# Side-chain recognition in a minibinder for NrdR

The target is the transcriptional repressor NrdR from Leifsonia xyli subsp. xyli.

Target sequence: MFCPFCRHPDSRVIDSRTSDDGLSIRRRRQCPECGRRFSTTETASLSVIKRSGVVEPFSREKIVLGVRKACQGRPVTDSDLAVLAQKVEETIRSTGASQIEANDIGLAILPELRELDEVAYLRFASVYQAFDSLEDFESAIQQLRVEHRGEPADVQV

Starting binder sequence: SLAELKAIAAARKPKTKKDLAIELEKAADEFEVEDDDDMPGFGKGAVAQVKLFKKFVRYLYKKMMAQ

Computed backbone of the complex, before any changes:
């Protein structure tokens, strides 16, 4: 890897740490030519094909921004969104794919958002899956009621 | 008691189709988007889709209140 300061073609790894989520390795590097230190992050390659055909790197931050729109006015914290985005990334990376369509991201968001807030889930699902009839909308609600009541376990006592 | 207070708070979450319809209608105006191809789920046509979603919410609300 080129030194970002002097473009020397190599650097010494002086420290390596796995991230808390286990999905990346942060390395501290030192250039043998200029002596400067810098950090790198290694992740498995993952790219997203947008509907336009443009390819871009996978971004948790874009997931958070998109889901936050569905959570407008909902009791959902930034910590909740960060956890959701991590779970979505884990799901996508578990497939072993290096390139995915943007549609597959939305499909991974839906079950996590359903557990977090049912109103936000219906907002996201309606837009993402392009509901075009009241029956589509009512079917989504019926599926929410059949699969799970959506209540915390302590509600049952 | 604490158990009763927890049960009351949990009961405020939408449990029935009617309760969810009320919550959706109450929250409908807070949901606004722009078309943005860079955002997951909110690409081209998102504004039109949100308008349609709000129509579905209003129809569902009317249906549930008529029962």

All structures here are computer models, and the effects on binding are predicted from them rather than measured.

1. Mutating Phe42 to Tyr in a binder loop is predicted to leave the stability of the complex about the same. Either ring rests against target Gly66, Lys69, Phe124 and Val127. Tyrosine adds hydrogen bonds to the target backbone at Gly66 and Ala70, which may only repay the cost of taking its hydroxyl out of water. The parent sequence keeps Phe42.

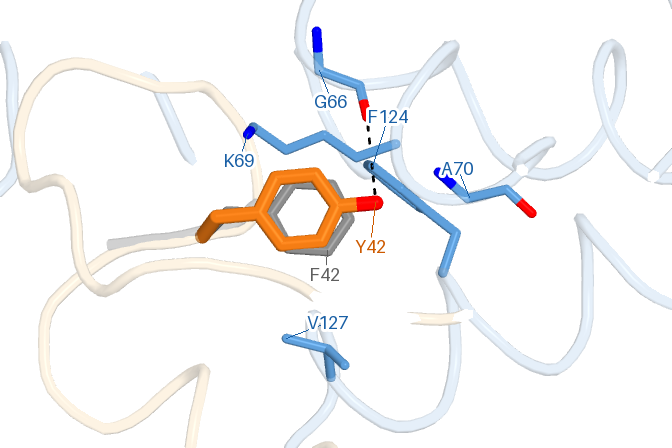
Binder Phe42 to Tyr near target Gly66, Lys69, Ala70, Phe124 and Val127, with the old side chain gray, the new one orange and target residues blue. Dashes in these pictures mark polar contacts in a single prediction; the text goes by what most predictions agree on, which may be fewer bonds.

2. Together, Ala10 to Phe in the binder's first helix and Asp37 to Tyr in a loop are predicted to destabilize the complex greatly. Ala10 has no consistent partner, and Asp37 only grazes target Lys50, so the old contacts do not explain the loss. The variant cannot be placed reliably on the target, and neither mutation can be blamed alone.

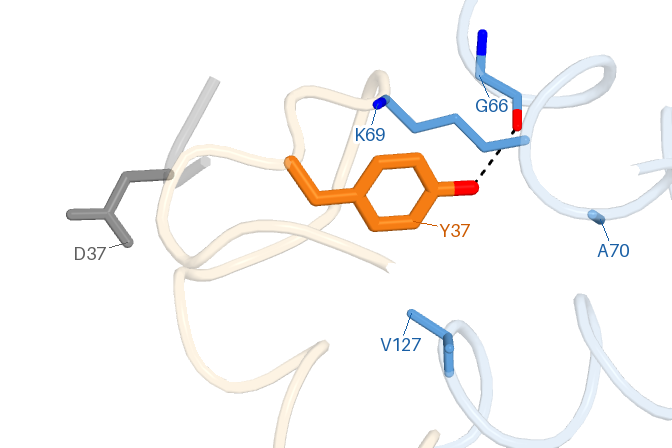
Binder Asp37 to Tyr, with the old binder overlaid on the new pose, near target Gly66, Lys69, Ala70 and Val127.

3. A large destabilization is predicted for Phe31 to Asp in a binder loop. The phenylalanine lies against target Lys69, Arg123 and Val127, whose hydrocarbon portions a short carboxylate would probably cover poorly. The variant's modelled position is too uncertain to assign new contacts.

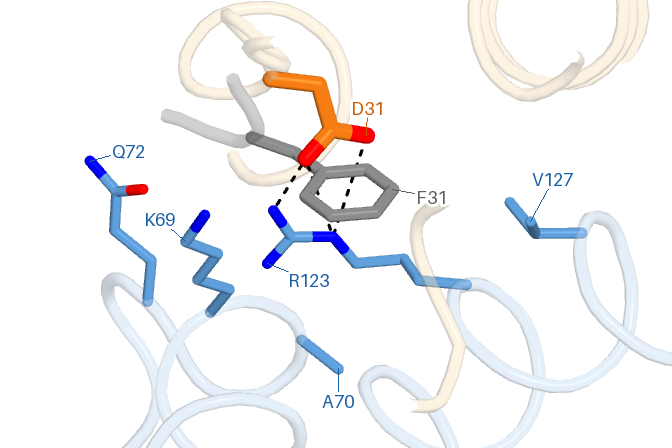
Binder Phe31 to Asp with target Lys69, Ala70, Gln72, Arg123 and Val127.

4. Pairing Glu32 to Thr in a binder loop with Phe53 to Gln in the third helix is predicted to destabilize the complex. Position 32 keeps its backbone hydrogen bond to target Gln72. Gln53 still meets target Arg123, Ser126 and Phe137 and adds a hydrogen bond to Ser126, but loses Leu122. Poorer nonpolar packing is a plausible cause, although the two mutations are not tested separately.

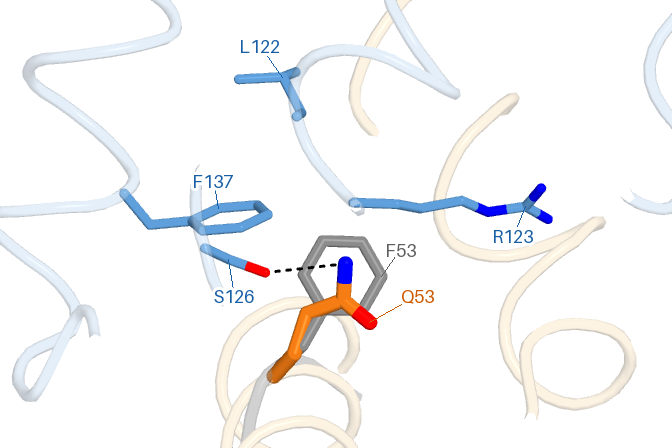
Binder Phe53 to Gln among target Leu122, Arg123, Ser126 and Phe137.

5. Val57 to Tyr, in the binder's third helix, is predicted to destabilize the complex severely. Valine makes only glancing contact with target Phe137. The larger ring may not fit here, but the variant yields no dependable arrangement to confirm this.

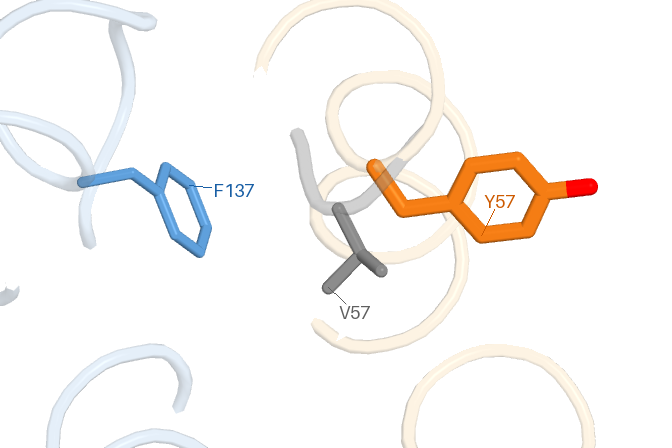
Binder Val57 to Tyr beside target Phe137.

6. Changing Lys63 to His in the same binder helix is predicted to destabilize the complex. Lysine forms a salt bridge with target Glu138, whereas histidine finds no lasting partner. Being shorter and mostly neutral, it probably lacks both the reach and the charge that this site favors.

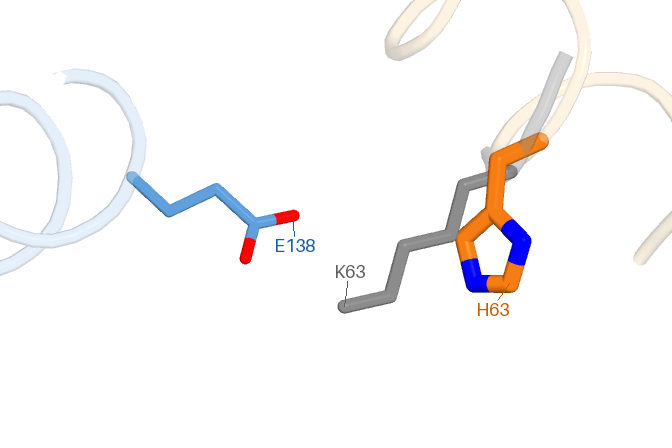
Binder Lys63 to His beside target Glu138.

7. Predicted stability hardly changes with Leu52 to Tyr in the binder's third helix. Tyrosine preserves leucine's contact with target Asp132, hydrogen-bonds to that residue's backbone and reaches target Phe131. Binder Phe56 meanwhile loses Phe131, so gains and losses may cancel. Leu52 stays.

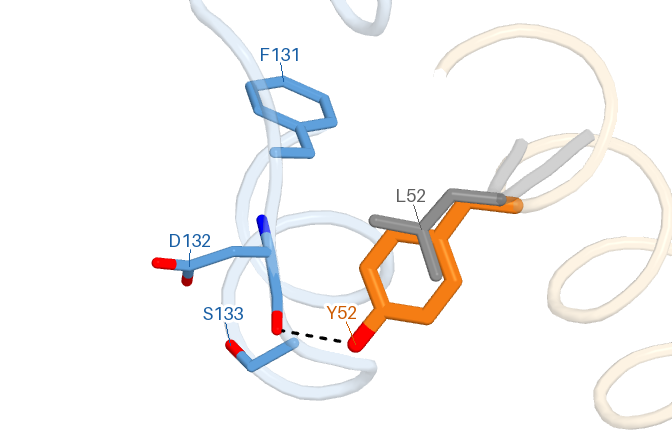
Binder Leu52 to Tyr with target Phe131, Asp132 and Ser133.

8. The variant combining Glu23 to Asp in the binder's second helix with Met39 to Phe in a loop is predicted to be about as stable as the parent complex. The shorter acid gives up a salt bridge to target Arg74 and most of its contact with Val119. Position 39 trades target Leu65 and Lys69 for Lys62, Ile63 and Ile105. These effects could be small or offsetting, and neither mutation is kept.

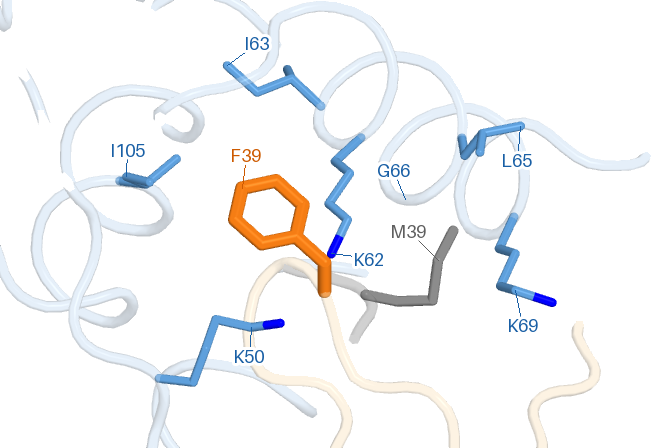
Binder Met39 to Phe near target Lys62, Ile63, Leu65, Lys69 and Ile105.

9. Gln49 to Arg and Leu60 to Phe, both in the binder's third helix, are together predicted to stabilize the complex. Arginine retains contact with target Val127 and Ala130 and a hydrogen bond to the Phe131 backbone, while losing the one to Ser126. Phe60 touches target Phe137, as leucine does, and extends to Ile141. Elsewhere, binder Lys13 gains a salt bridge to target Glu115. Broader nonpolar coverage may help, but the credit belongs to the pair, and both enter the parent sequence.

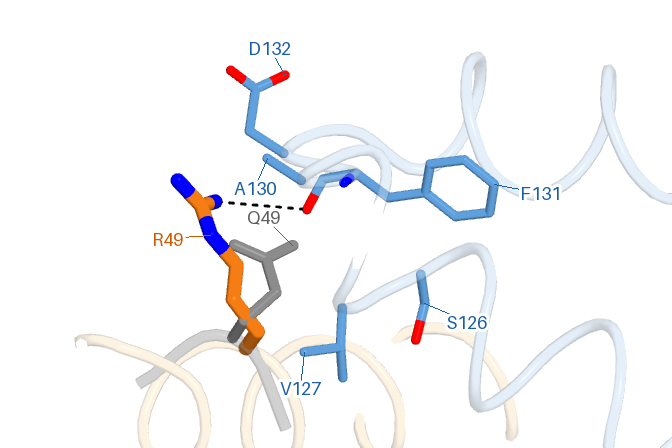
Binder Gln49 to Arg with target Ser126, Val127, Ala130, Phe131 and Asp132.

10. Phe42 to Leu in the binder loop has little predicted effect on stability. Of the ring's partners, leucine retains only target Val127. Neighbors may compensate, since binder Met39 reaches target Phe124 and binder Asp36 pairs with target Lys69. The parent sequence is unchanged.

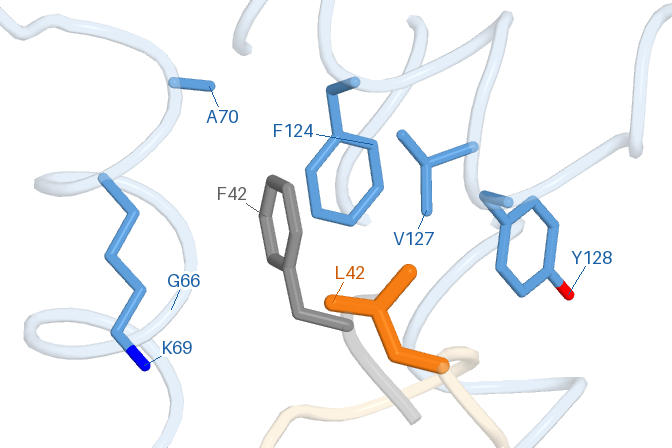
Binder Phe42 to Leu near target Gly66, Lys69, Phe124 and Val127.

11. Phe31 to Asp, now made in the loop of the updated parent sequence, is predicted to destabilize the complex greatly. Aspartate forms a salt bridge with target Arg123 but forfeits the ring's packing against Lys69, Ala70 and Arg123. Binder Lys13 also loses its bridge to target Glu115. Even among basic residues, a complementary charge appears to be a poor substitute for a broad nonpolar face.

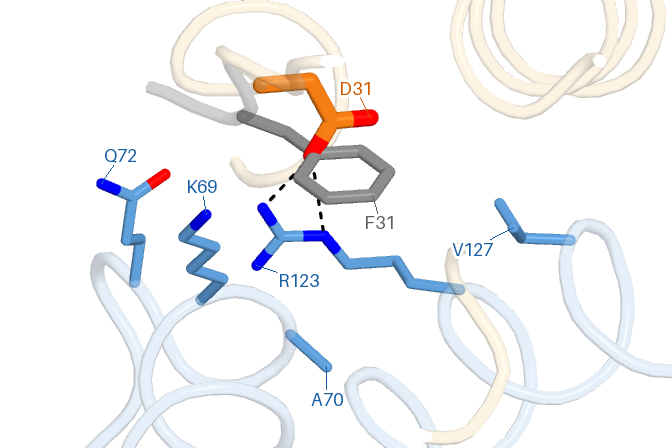
Binder Phe31 to Asp beside target Lys69, Ala70, Gln72, Arg123 and Val127.

12. Tyr59 to Glu in the binder's third helix is predicted to stabilize the complex slightly. Both side chains touch target Leu134, so the local contacts offer no clear explanation. The gain may come from the second helix, where binder Glu23 settles against target Arg74 and Val119, and binder Leu24 against target Phe137. Glu59 is carried forward.

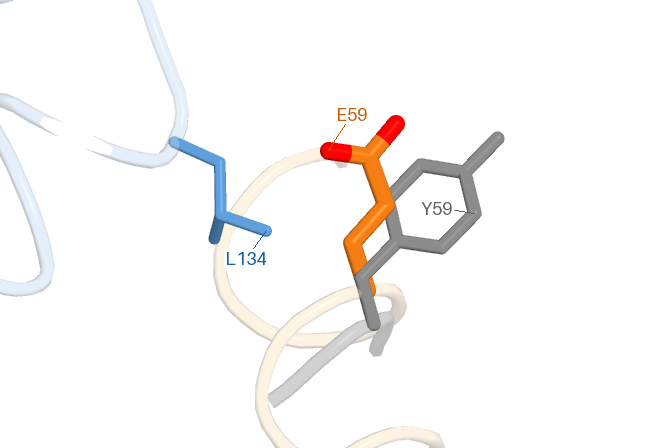
Binder Tyr59 to Glu beside target Leu134.

13. With Glu30 to Ser in the binder's second helix, predicted stability is essentially unchanged. Glutamate only brushes the target, while serine hydrogen-bonds to target Arg123 and the Gln72 backbone. Competition from water may limit what these bonds are worth, and Glu30 is retained.

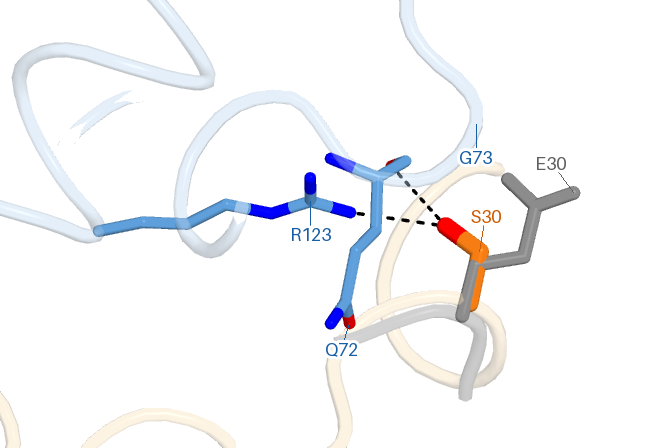
Binder Glu30 to Ser with target Gln72, Gly73 and Arg123.

14. Combining Glu30 to Asp in the binder's second helix with Phe60 to Trp in the third is predicted neither to stabilize nor to destabilize the complex appreciably. Asp30 contacts target Gly73, and tryptophan adds target Leu134 to the Phe137, Glu138 and Ile141 already covered. Losses elsewhere, including the hydrogen bond from binder Arg49 to target Phe131, may balance this. Neither mutation is adopted.

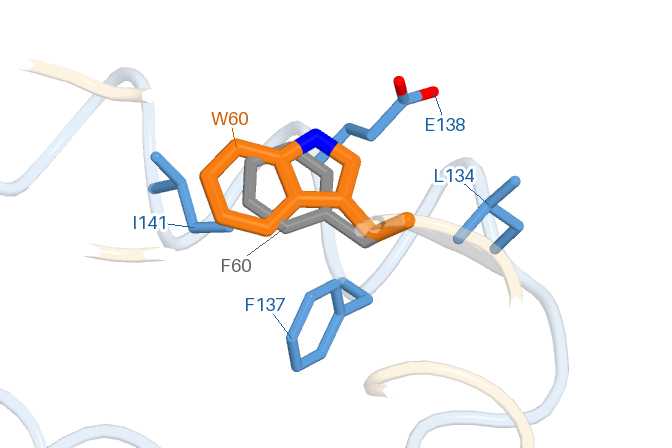
Binder Phe60 to Trp among target Leu134, Phe137, Glu138 and Ile141.

15. Lys15 to Tyr, in the loop after the binder's first helix, leaves predicted stability much as it is. Lysine scarcely reaches target Arg145, whereas Tyr15 leans on target Glu118 and uses its backbone to hydrogen-bond to both. Binder Arg49 loses its contacts with target Ala130 and Phe131, possibly cancelling the benefit. Lys15 remains.

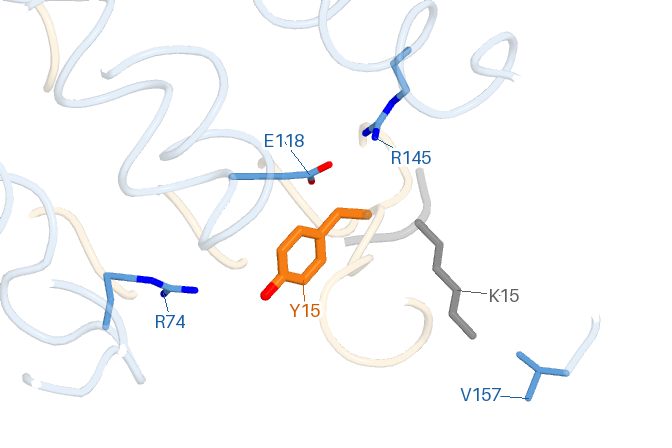
Binder Lys15 to Tyr near target Arg74, Glu118, Arg145 and Val157.

16. Ala27 to Thr in the binder's second helix is predicted to stabilize the complex. The backbone hydrogen bond to target Arg123 persists, and threonine adds a side-chain bond to that residue along with packing against target Gly73. Its hydroxyl and methyl groups seem suited to this partly polar site. A new salt bridge from binder Arg12 to target Asp80 may also contribute. Thr27 joins the parent sequence.

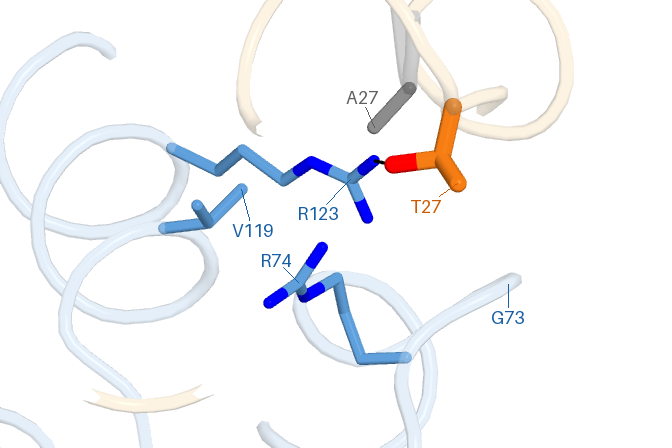
Binder Ala27 to Thr with target Gly73, Arg74, Val119 and Arg123.

17. For Lys17 to Asp with Glu23 to Tyr, both in the binder's second helix, the prediction is little change in stability. Lysine's packing against target Ile141 and Arg145 and its hydrogen bond to Gln142 give way to an aspartate salt bridge with Arg145. Position 23 loses its bridge to target Arg74. One ion pair may replace the other, and the variant is set aside.

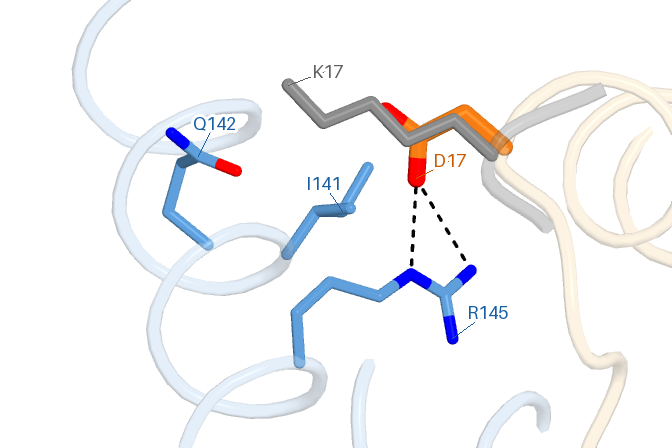
Binder Lys17 to Asp beside target Ile141, Gln142 and Arg145.

18. Val47 to Lys in the binder's third helix is predicted to be roughly neutral for the complex. Neither side chain engages the target consistently, which probably explains the tolerance. Val47 is kept.

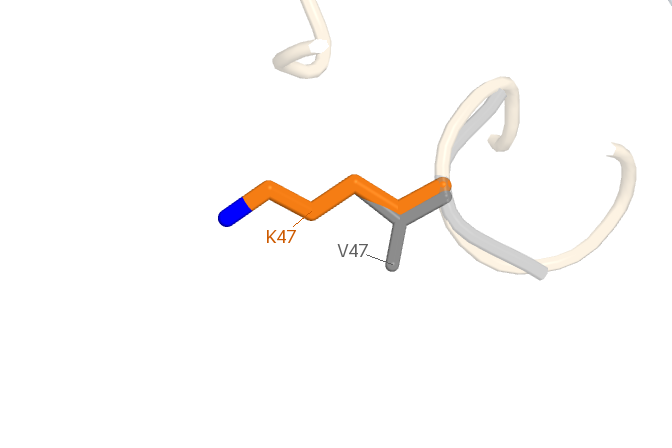
Binder Val47 to Lys, with no target residue near enough to be drawn.

The best design overall is variant 16, which carries Ala27 to Thr, Gln49 to Arg, Tyr59 to Glu and Leu60 to Phe. Its interface is modelled with confidence, and its complex is predicted to be far more stable than that of the starting binder.

Final binder sequence: SLAELKAIAAARKPKTKKDLAIELEKTADEFEVEDDDDMPGFGKGAVARVKLFKKFVREFYKKMMAQ

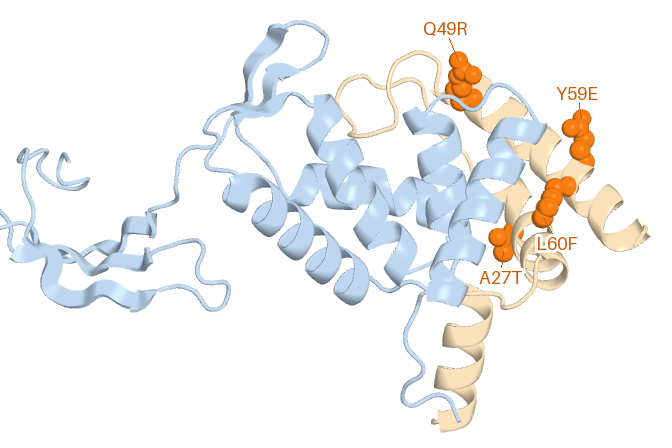
The whole final complex, with the target pale blue, the binder pale orange and the side chains that differ from the start as orange spheres.

The predictions favor a binder with a nonpolar center. Binder Leu20, Leu24, Phe53, Phe56 and Phe60 cover the target's helical surface around Leu122, Leu134, Phe137 and Ile141, while binder Phe31 lies against target Lys69, Ala70 and Arg123. Binder position 42 is more permissive, accepting phenylalanine, tyrosine or leucine.

Around this center, the favored binder has threonine at 27 to bond with target Arg123 and lysine at 63 to pair with target Glu138. It also has Arg49 in combination with Phe60 and, by a small margin, Glu59. The predictions argue against binder Asp31, Tyr57 and His63, and against the pairs Thr32 with Gln53 and Phe10 with Tyr37. Extra hydrogen bonds or larger rings often bring no predicted gain, so each is best judged by what the rest of the interface keeps or loses.